A phenylalanine near the N-terminus of the target, a carrier domain-containing protein from Frankiaceae, reaches in between the heavy and light chains of the starting antibody Fv. All structures here are modeled, so every effect on binding is a prediction, not a measurement.

Target: MGFRDVYEEAVIDAFVRSLADSGAVVTPASDFFLLGGTSVLGAQLVASLRQALPVKVTIRDLFRARSAGALADVLRARAVQP

Starting design: VH: QVQLQQPGTDLVKPGASVKLSCKASGYTFTRHLMHWVKQRPGQGLEWIGNIFPKNGASNQNEKFKNKATLTVDKSSSTAYMHLSSLTSEDSAVYYCAINGPGEAYWGQGTTLTVSS VL: DIVMTQSQKFMSTSVGDRVSVTCKASQNIDNYLAWYQQKPGQSPKALIYSASKRQSGVPDRFTGSGSGTDFTLTISDVQSEDLTEYFCEQSYVRPYTFGGGTKLEIK

Backbone model:
Amino acid sequence: MGFRDVYEEAVIDAFVRSLADSGAVVTPASDFFLLGGTSVLGAQLVASLRQALPVKVTIRDLFRARSAGALADVLRARAVQP
Amino acid sequence: QVQLQQPGTDLVKPGASVKLSCKASGYTFTRHLMHWVKQRPGQGLEWIGNIFPKNGASNQNEKFKNKATLTVDKSSSTAYMHLSSLTSEDSAVYYCAINGPGEAYWGQGTTLTVSS
Amino acid sequence: DIVMTQSQKFMSTSVGDRVSVTCKASQNIDNYLAWYQQKPGQSPKALIYSASKRQSGVPDRFTGSGSGTDFTLTISDVQSEDLTEYFCEQSYVRPYTFGGGTKLEIK
Repeated sequence: MGFRDVYEEAVIDAFVRSLADSGAVVTPASDFFLLGGTSVLGAQLVASLRQALPVKVTIRDLFRARSAGALADVLRARAVQP
Repeated sequence: QVQLQQPGTDLVKPGASVKLSCKASGYTFTRHLMHWVKQRPGQGLEWIGNIFPKNGASNQNEKFKNKATLTVDKSSSTAYMHLSSLTSEDSAVYYCAINGPGEAYWGQGTTLTVSS
Repeated sequence: DIVMTQSQKFMSTSVGDRVSVTCKASQNIDNYLAWYQQKPGQSPKALIYSASKRQSGVPDRFTGSGSGTDFTLTISDVQSEDLTEYFCEQSYVRPYTFGGGTKLEIK
């Protein structure tokens, strides 16, 4: 919808926290790894998302999606019933 | 039948504080962000912030950082916005809204009047 | 903050016409653009999300287009109930920001 939903906000917030030292403005298009994300930071990000969201989150999801928006889309799709 | 119920009006004096409520029904309160929006007469809409009822985490527009505080009461499915140190600039309609199941839902708004 | 500009505050039209309301973002927002309708005394009603997707229950005469910085809400076959106010909103980065609004009025 017009406002961000919980998946978009949680993922953006996790990117911001993980990439705090980069000084970059995180957008839905931001690539976690191009902004200086590492495997260690990614594991921490995934752990924090698992605590906040009612869906499964894996490090593979982050690697495949790379961007905040794409990751949020993947996670949102897991919440929707068939 | 998603509903966001807000009191219609509130009249307060300058310098006081007020706590605006938004009672949610017809969906799982803890699964959707609650957004708050300000609209002054003849002016556009301003996003104040949001809060996630599951854990109380919030994001706020920096403009409102020292003006508005967002909270929830999960047991009553109610979101609250506390506005402090009220001035005439705070006279506005305040909406709560969700990006909910299938579509966006808005409360009817509370008209706050700050007058001596 | 991203400034959303609706350059025309008022637009005159007639029932049955096609009218286009424009919205310009001060920087790229991809397709993170929504359109709202607001009638006097009422809360905003969402019409379009993701620049071009209609909300459930919104008539197909409402069409959203554009990406990046330039966006358009087009109303074909304008109805009398459409003669009201329209706002755009970006949700690309916080704080989310709204355009100043465009009021459609009878010619």

Binder residues carry H: (heavy) or L: (light), target residues have no prefix, and numbering is sequential along each chain. That phenylalanine, F3, starts among H:H35, H:V37, H:W47, H:W106, L:E89 and L:F98. Nearby, a target helix presents V6, E9 and D13. Each round tests substitutions against the reference, the best design so far.

## Round 1

Problem: What follows from H:N59S + L:D30E?

Solution: The calculation disfavors the pair. In CDR-H2, H:N59 hydrogen-bonds to D13, whereas the shorter serine only grazes E9. Either acid at L:30 just brushes A29, so the lost bond is the likelier cause.

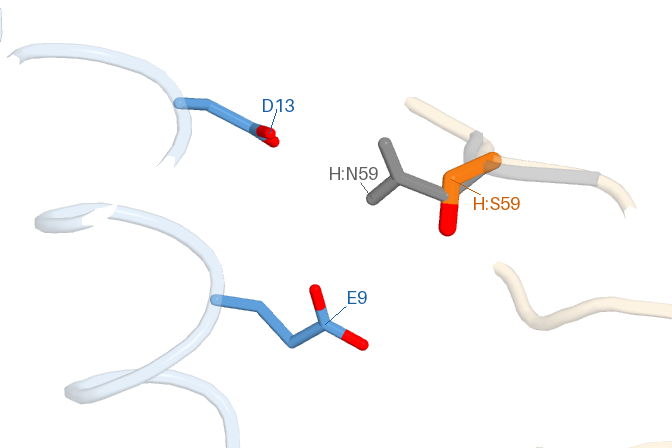
H:N59S beside E9 and D13, with the old side chain gray, the new one orange and target residues blue. Only one of the repeated predictions is pictured each time, with dashes for its possible hydrogen bonds; the text follows the consensus of the predictions, so the two can differ.

## Round 2

Problem: How does H:K54F fare in CDR-H2?

Solution: It is disfavored. Lysine skims Q51 through P54, while phenylalanine rests against P54. The contacts do not explain the setback.

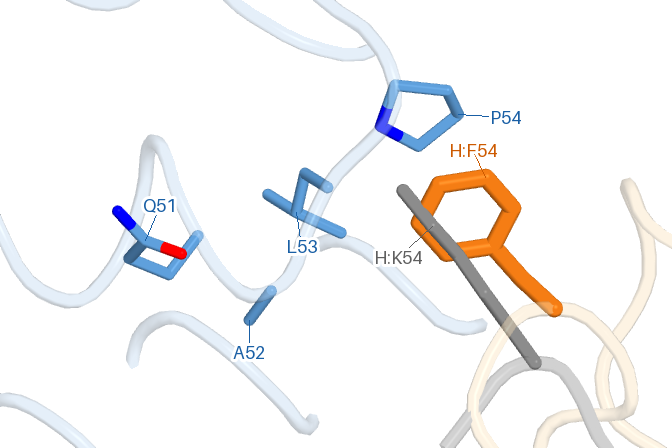
H:K54F with Q51, A52, L53 and P54.

## Round 3

Problem: What does L:V93G + L:R94K do in CDR-L3?

Solution: This pair is disfavored by the calculation. Lysine keeps arginine's salt bridges to E9 and D13 but not its packing against E9. Glycine gives up valine's contact with T27 and may loosen the loop. Either substitution could be responsible.

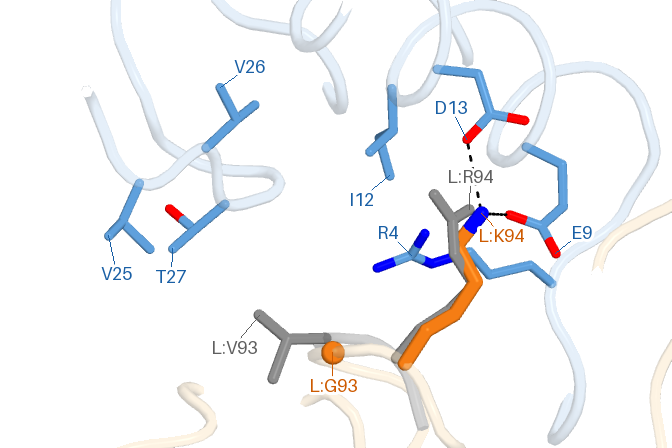
L:V93G + L:R94K near R4, E9, D13 and T27.

## Round 4

Problem: What is the effect of H:L33A in CDR-H1?

Solution: The calculation favors it, making it the reference. Leucine lies against D5, V6 and E9, while alanine scarcely reaches V6. However, H:F52 now meets E9, A10 and D13. Removing leucine may let the helix settle against that ring, outweighing losses such as the bond from H:H35 to the R4 backbone.

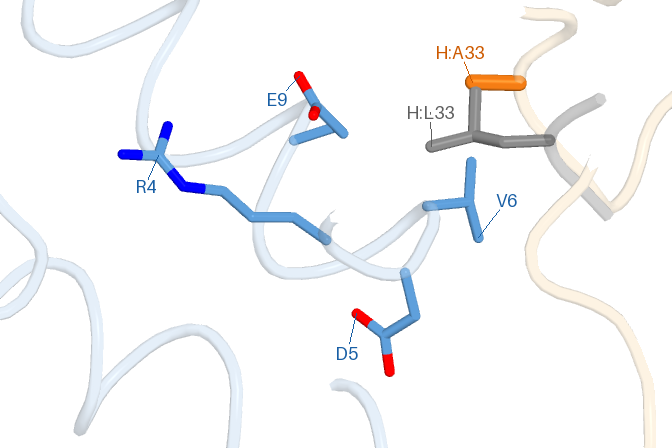
H:L33A with D5, V6 and E9.

## Round 5

Problem: Does H:A104D in CDR-H3 change the prediction?

Solution: It is neutral and is not kept. Alanine hardly touches M1, whereas aspartate packs there and hydrogen-bonds to the G2 backbone. Meanwhile L:S91 loses its own bond to G2 and H:W47 leaves F3, so gains and losses may cancel.

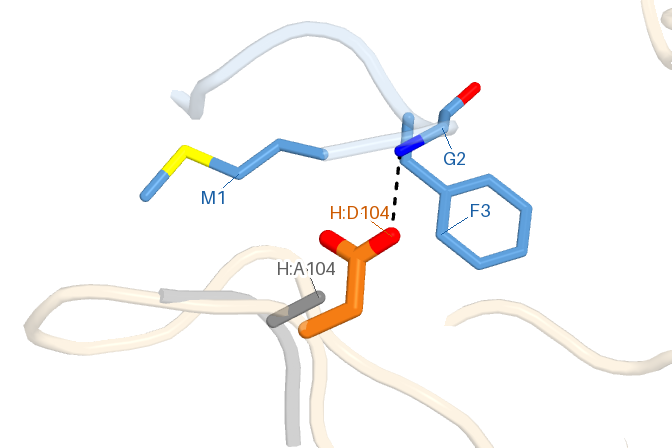
H:A104D with M1, G2 and F3.

## Round 6

Problem: How does H:N50Y + L:Y96K compare?

Solution: The calculation disfavors it. In CDR-H2, tyrosine replaces a hydrogen bond to E9 with packing. In CDR-L3, lysine forms a salt bridge to E9 but drops the contacts of L:Y96 with F3 and R4. H:H35 and H:W47 also leave F3, so a looser pocket may be the pair's joint cost.

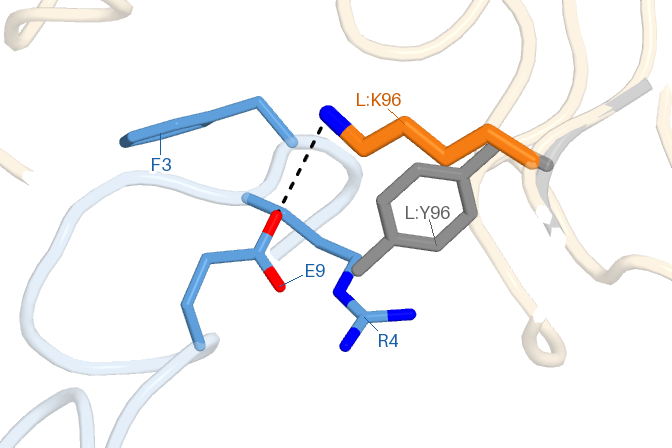
L:Y96K with F3, R4 and E9.

## Round 7

Problem: What comes of H:A33I + L:S91D?

Solution: The combination is disfavored. Isoleucine restores packing against V6 and E9, resembling the earlier leucine. Aspartate in CDR-L3 still touches G2 but loses serine's hydrogen bond there. Branched aliphatic side chains may fit H:33 poorly, though the two effects are not separated.

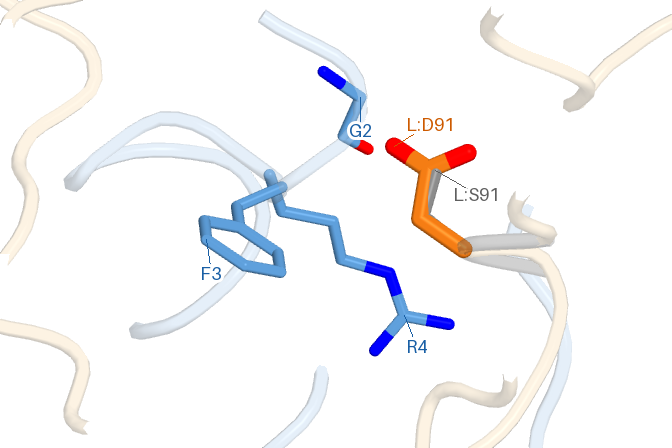
L:S91D with G2, F3 and R4.

## Round 8

Problem: What comes of H:A33Y + H:G102N?

Solution: Favored by the calculation, this pair becomes the reference. Where alanine only grazes V6, tyrosine lies along V6, E9, A10 and D13 and hydrogen-bonds to D13. H:F52 shifts from E9 and A10 to A52, and H:N50 loses its bond to E9. In CDR-H3, asparagine brushes M1, where glycine has no stable contact. A flat ring with a polar tip plausibly suits this acidic helix, although the credit belongs to the pair.

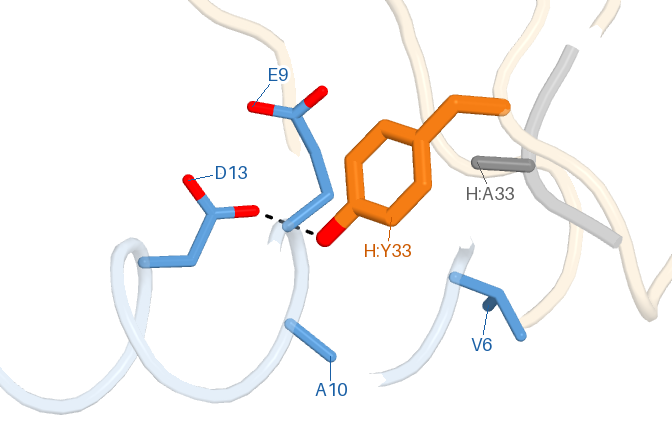
H:A33Y with V6, E9, A10 and D13.

## Round 9

Problem: How does H:A57W + H:A104D fare?

Solution: The calculation favors the pair, and both are carried forward. In CDR-H2, alanine just reaches R17, whereas tryptophan's broad ring covers A10, D13, A14, R17 and S48. H:D104 again engages M1 and the G2 backbone, and H:N50 regains its bond to E9. Since H:A104D alone is neutral on an earlier reference, tryptophan probably supplies the gain.

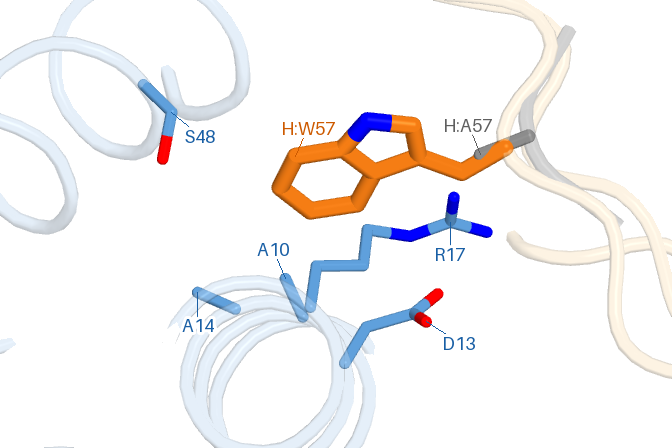
H:A57W with A10, D13, A14, R17 and S48.

## Round 10

Problem: What does L:E89N do in CDR-L3?

Solution: The calculation shows no preference, so the reference stands. Both residues sit against G2. Asparagine's amide adds a hydrogen bond to that backbone, perhaps offset by loss of the bond between H:N50 and E9.

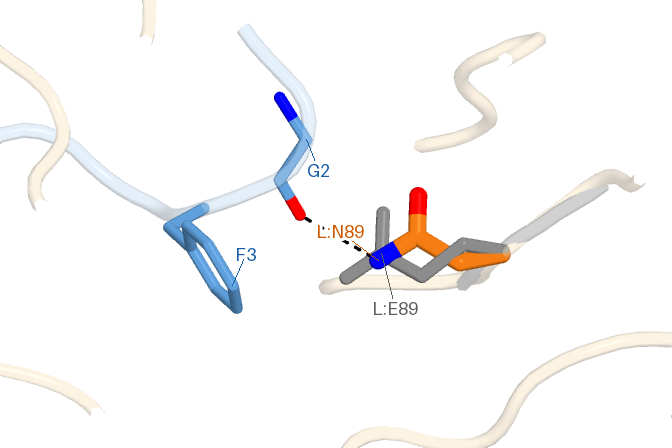
L:E89N with G2 and F3.

## Round 11

Problem: What follows from L:Y49F + L:Y96A?

Solution: The prediction hardly moves, and neither is kept. Framework position L:49 touches M1 with or without its hydroxyl. Alanine at L:96 gives up packing against F3 and R4 and hydrogen bonds to R4 and E9. The contacts leave it unclear why this is tolerated.

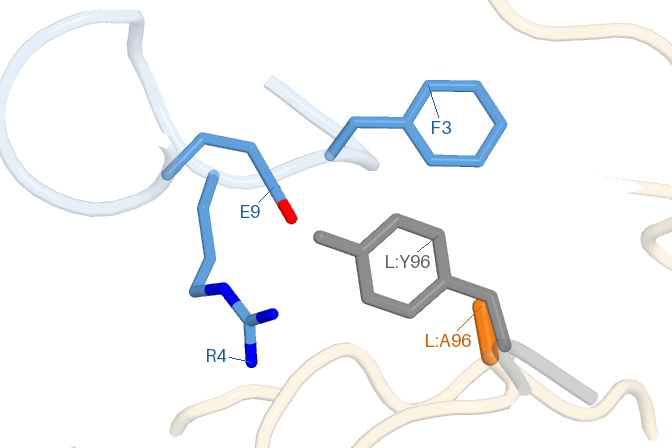
L:Y96A with F3, R4 and E9.

## Round 12

Problem: How does H:N99P in CDR-H3 compare?

Solution: It roughly ties with the reference, which stays. Proline retains M1 and F3 but loses asparagine's contacts with R4 and D5 and its hydrogen bond to the F3 backbone. The retained packing may be what matters here.

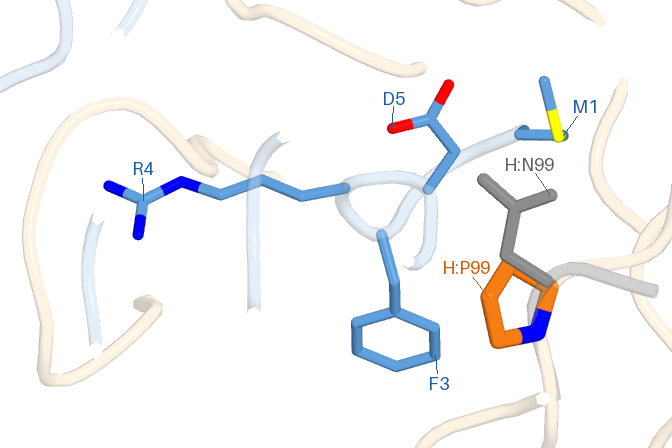
H:N99P with M1, F3, R4 and D5.

## Round 13

Problem: What is the effect of L:E89W + L:R94Q?

Solution: Neither favored nor disfavored, the pair is set aside. Tryptophan keeps the G2 contact, bonds to its backbone and reaches F3. Glutamine trades salt bridges with E9 and D13 for a hydrogen bond to E9, while removing a positive charge near R4. These changes may balance.

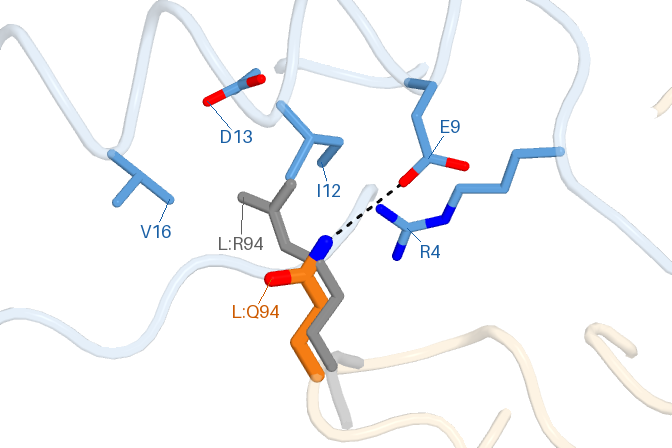
L:R94Q with R4, E9 and D13.

## Round 14

Problem: Does H:S58N + L:S91D shift the prediction?

Solution: The result is about even, leaving the reference in place. In CDR-H2, H:58 bonds to R17 through its backbone, which either residue can supply. Aspartate at L:91 adds packing against F3 and R4 and a bond to the R4 backbone, but H:A97 leaves F3 and L:Y32 leaves R4, possibly cancelling the gain.

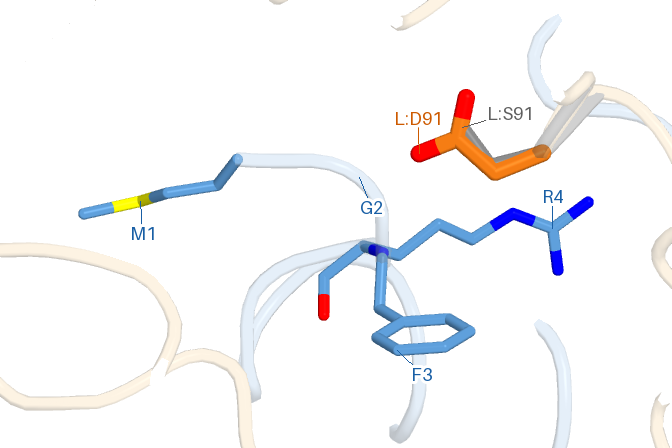
L:S91D with M1, G2, F3 and R4.

## Round 15

Problem: What does L:Y92T do in CDR-L3?

Solution: The calculation is indifferent, and tyrosine stays. Threonine loses the ring's contacts with T27 and P28 but preserves the backbone hydrogen bond to R4, suggesting that this ring contributes little.

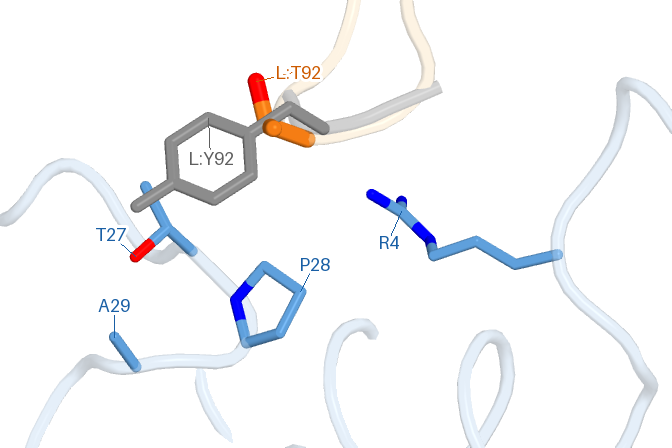
L:Y92T with R4, T27 and P28.

## Round 16

Problem: How does L:S91G fare?

Solution: It is neutral and is not adopted. The bond from L:91 to R4 uses the binder's main chain and survives in glycine, which may explain the tolerance.

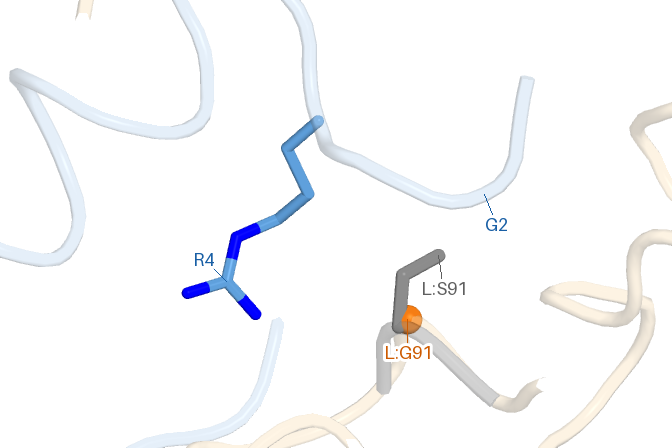
L:S91G with G2 and R4.

## Round 17

Problem: What follows from L:S91W?

Solution: The calculation rates it about level, so serine remains. Tryptophan spreads over G2, F3 and R4, but the backbone bond to R4 disappears, as does the bond from H:N50 to E9. The added packing may only repay those losses.

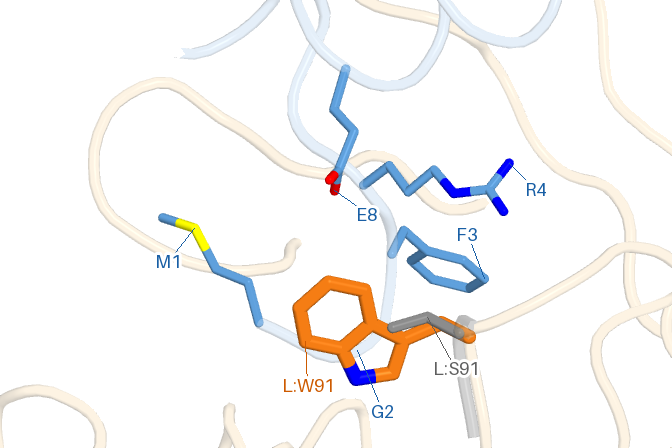
L:S91W with G2, F3, R4 and E8.

## What the predictions favor

The best design is the reference from round 9, which differs from the start by H:L33Y + H:A57W + H:G102N + H:A104D. The calculation favors it over the start by a large margin, and its interface is modeled with confidence.

Final design: VH: QVQLQQPGTDLVKPGASVKLSCKASGYTFTRHYMHWVKQRPGQGLEWIGNIFPKNGWSNQNEKFKNKATLTVDKSSSTAYMHLSSLTSEDSAVYYCAINGPNEDYWGQGTTLTVSS VL: DIVMTQSQKFMSTSVGDRVSVTCKASQNIDNYLAWYQQKPGQSPKALIYSASKRQSGVPDRFTGSGSGTDFTLTISDVQSEDLTEYFCEQSYVRPYTFGGGTKLEIK

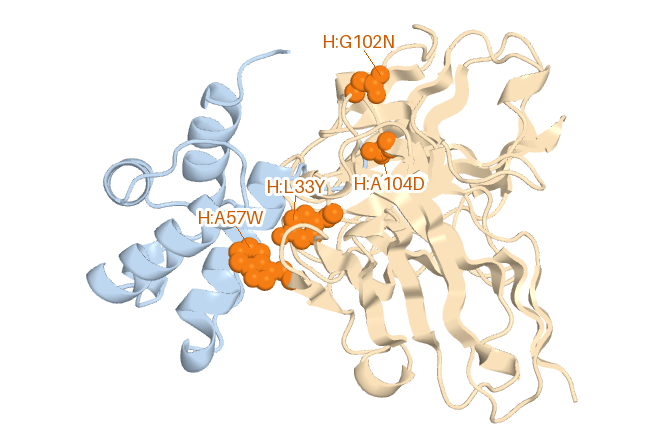
The final complex, with the target pale blue, the binder pale orange and side chains that differ from the start as orange spheres.

The predictions favor broad aromatic cover of the helix from V6 to R17: tyrosine at H:33, bonding to D13, and tryptophan at H:57, though each arrives with a partner substitution. Around them, the amides of H:N50 and H:N59 and the positive charge of L:R94 meet E9 and D13.

At the target's N-terminus, the favored design encloses F3 with the rings of H:H35, H:W106 and L:Y96, helped by H:A97 and H:N99, while H:D104 meets M1 and G2. Backbone bonds from L:91 and L:92 hold R4, and both positions tolerate other side chains. Extra contacts from L:89 or L:91 bring no predicted gain in the variants tried.

The predictions argue against phenylalanine at H:54 and leucine at H:33. On evidence from pairs alone, they also discourage isoleucine at H:33, serine at H:59, L:V93G + L:R94K and H:N50Y + L:Y96K.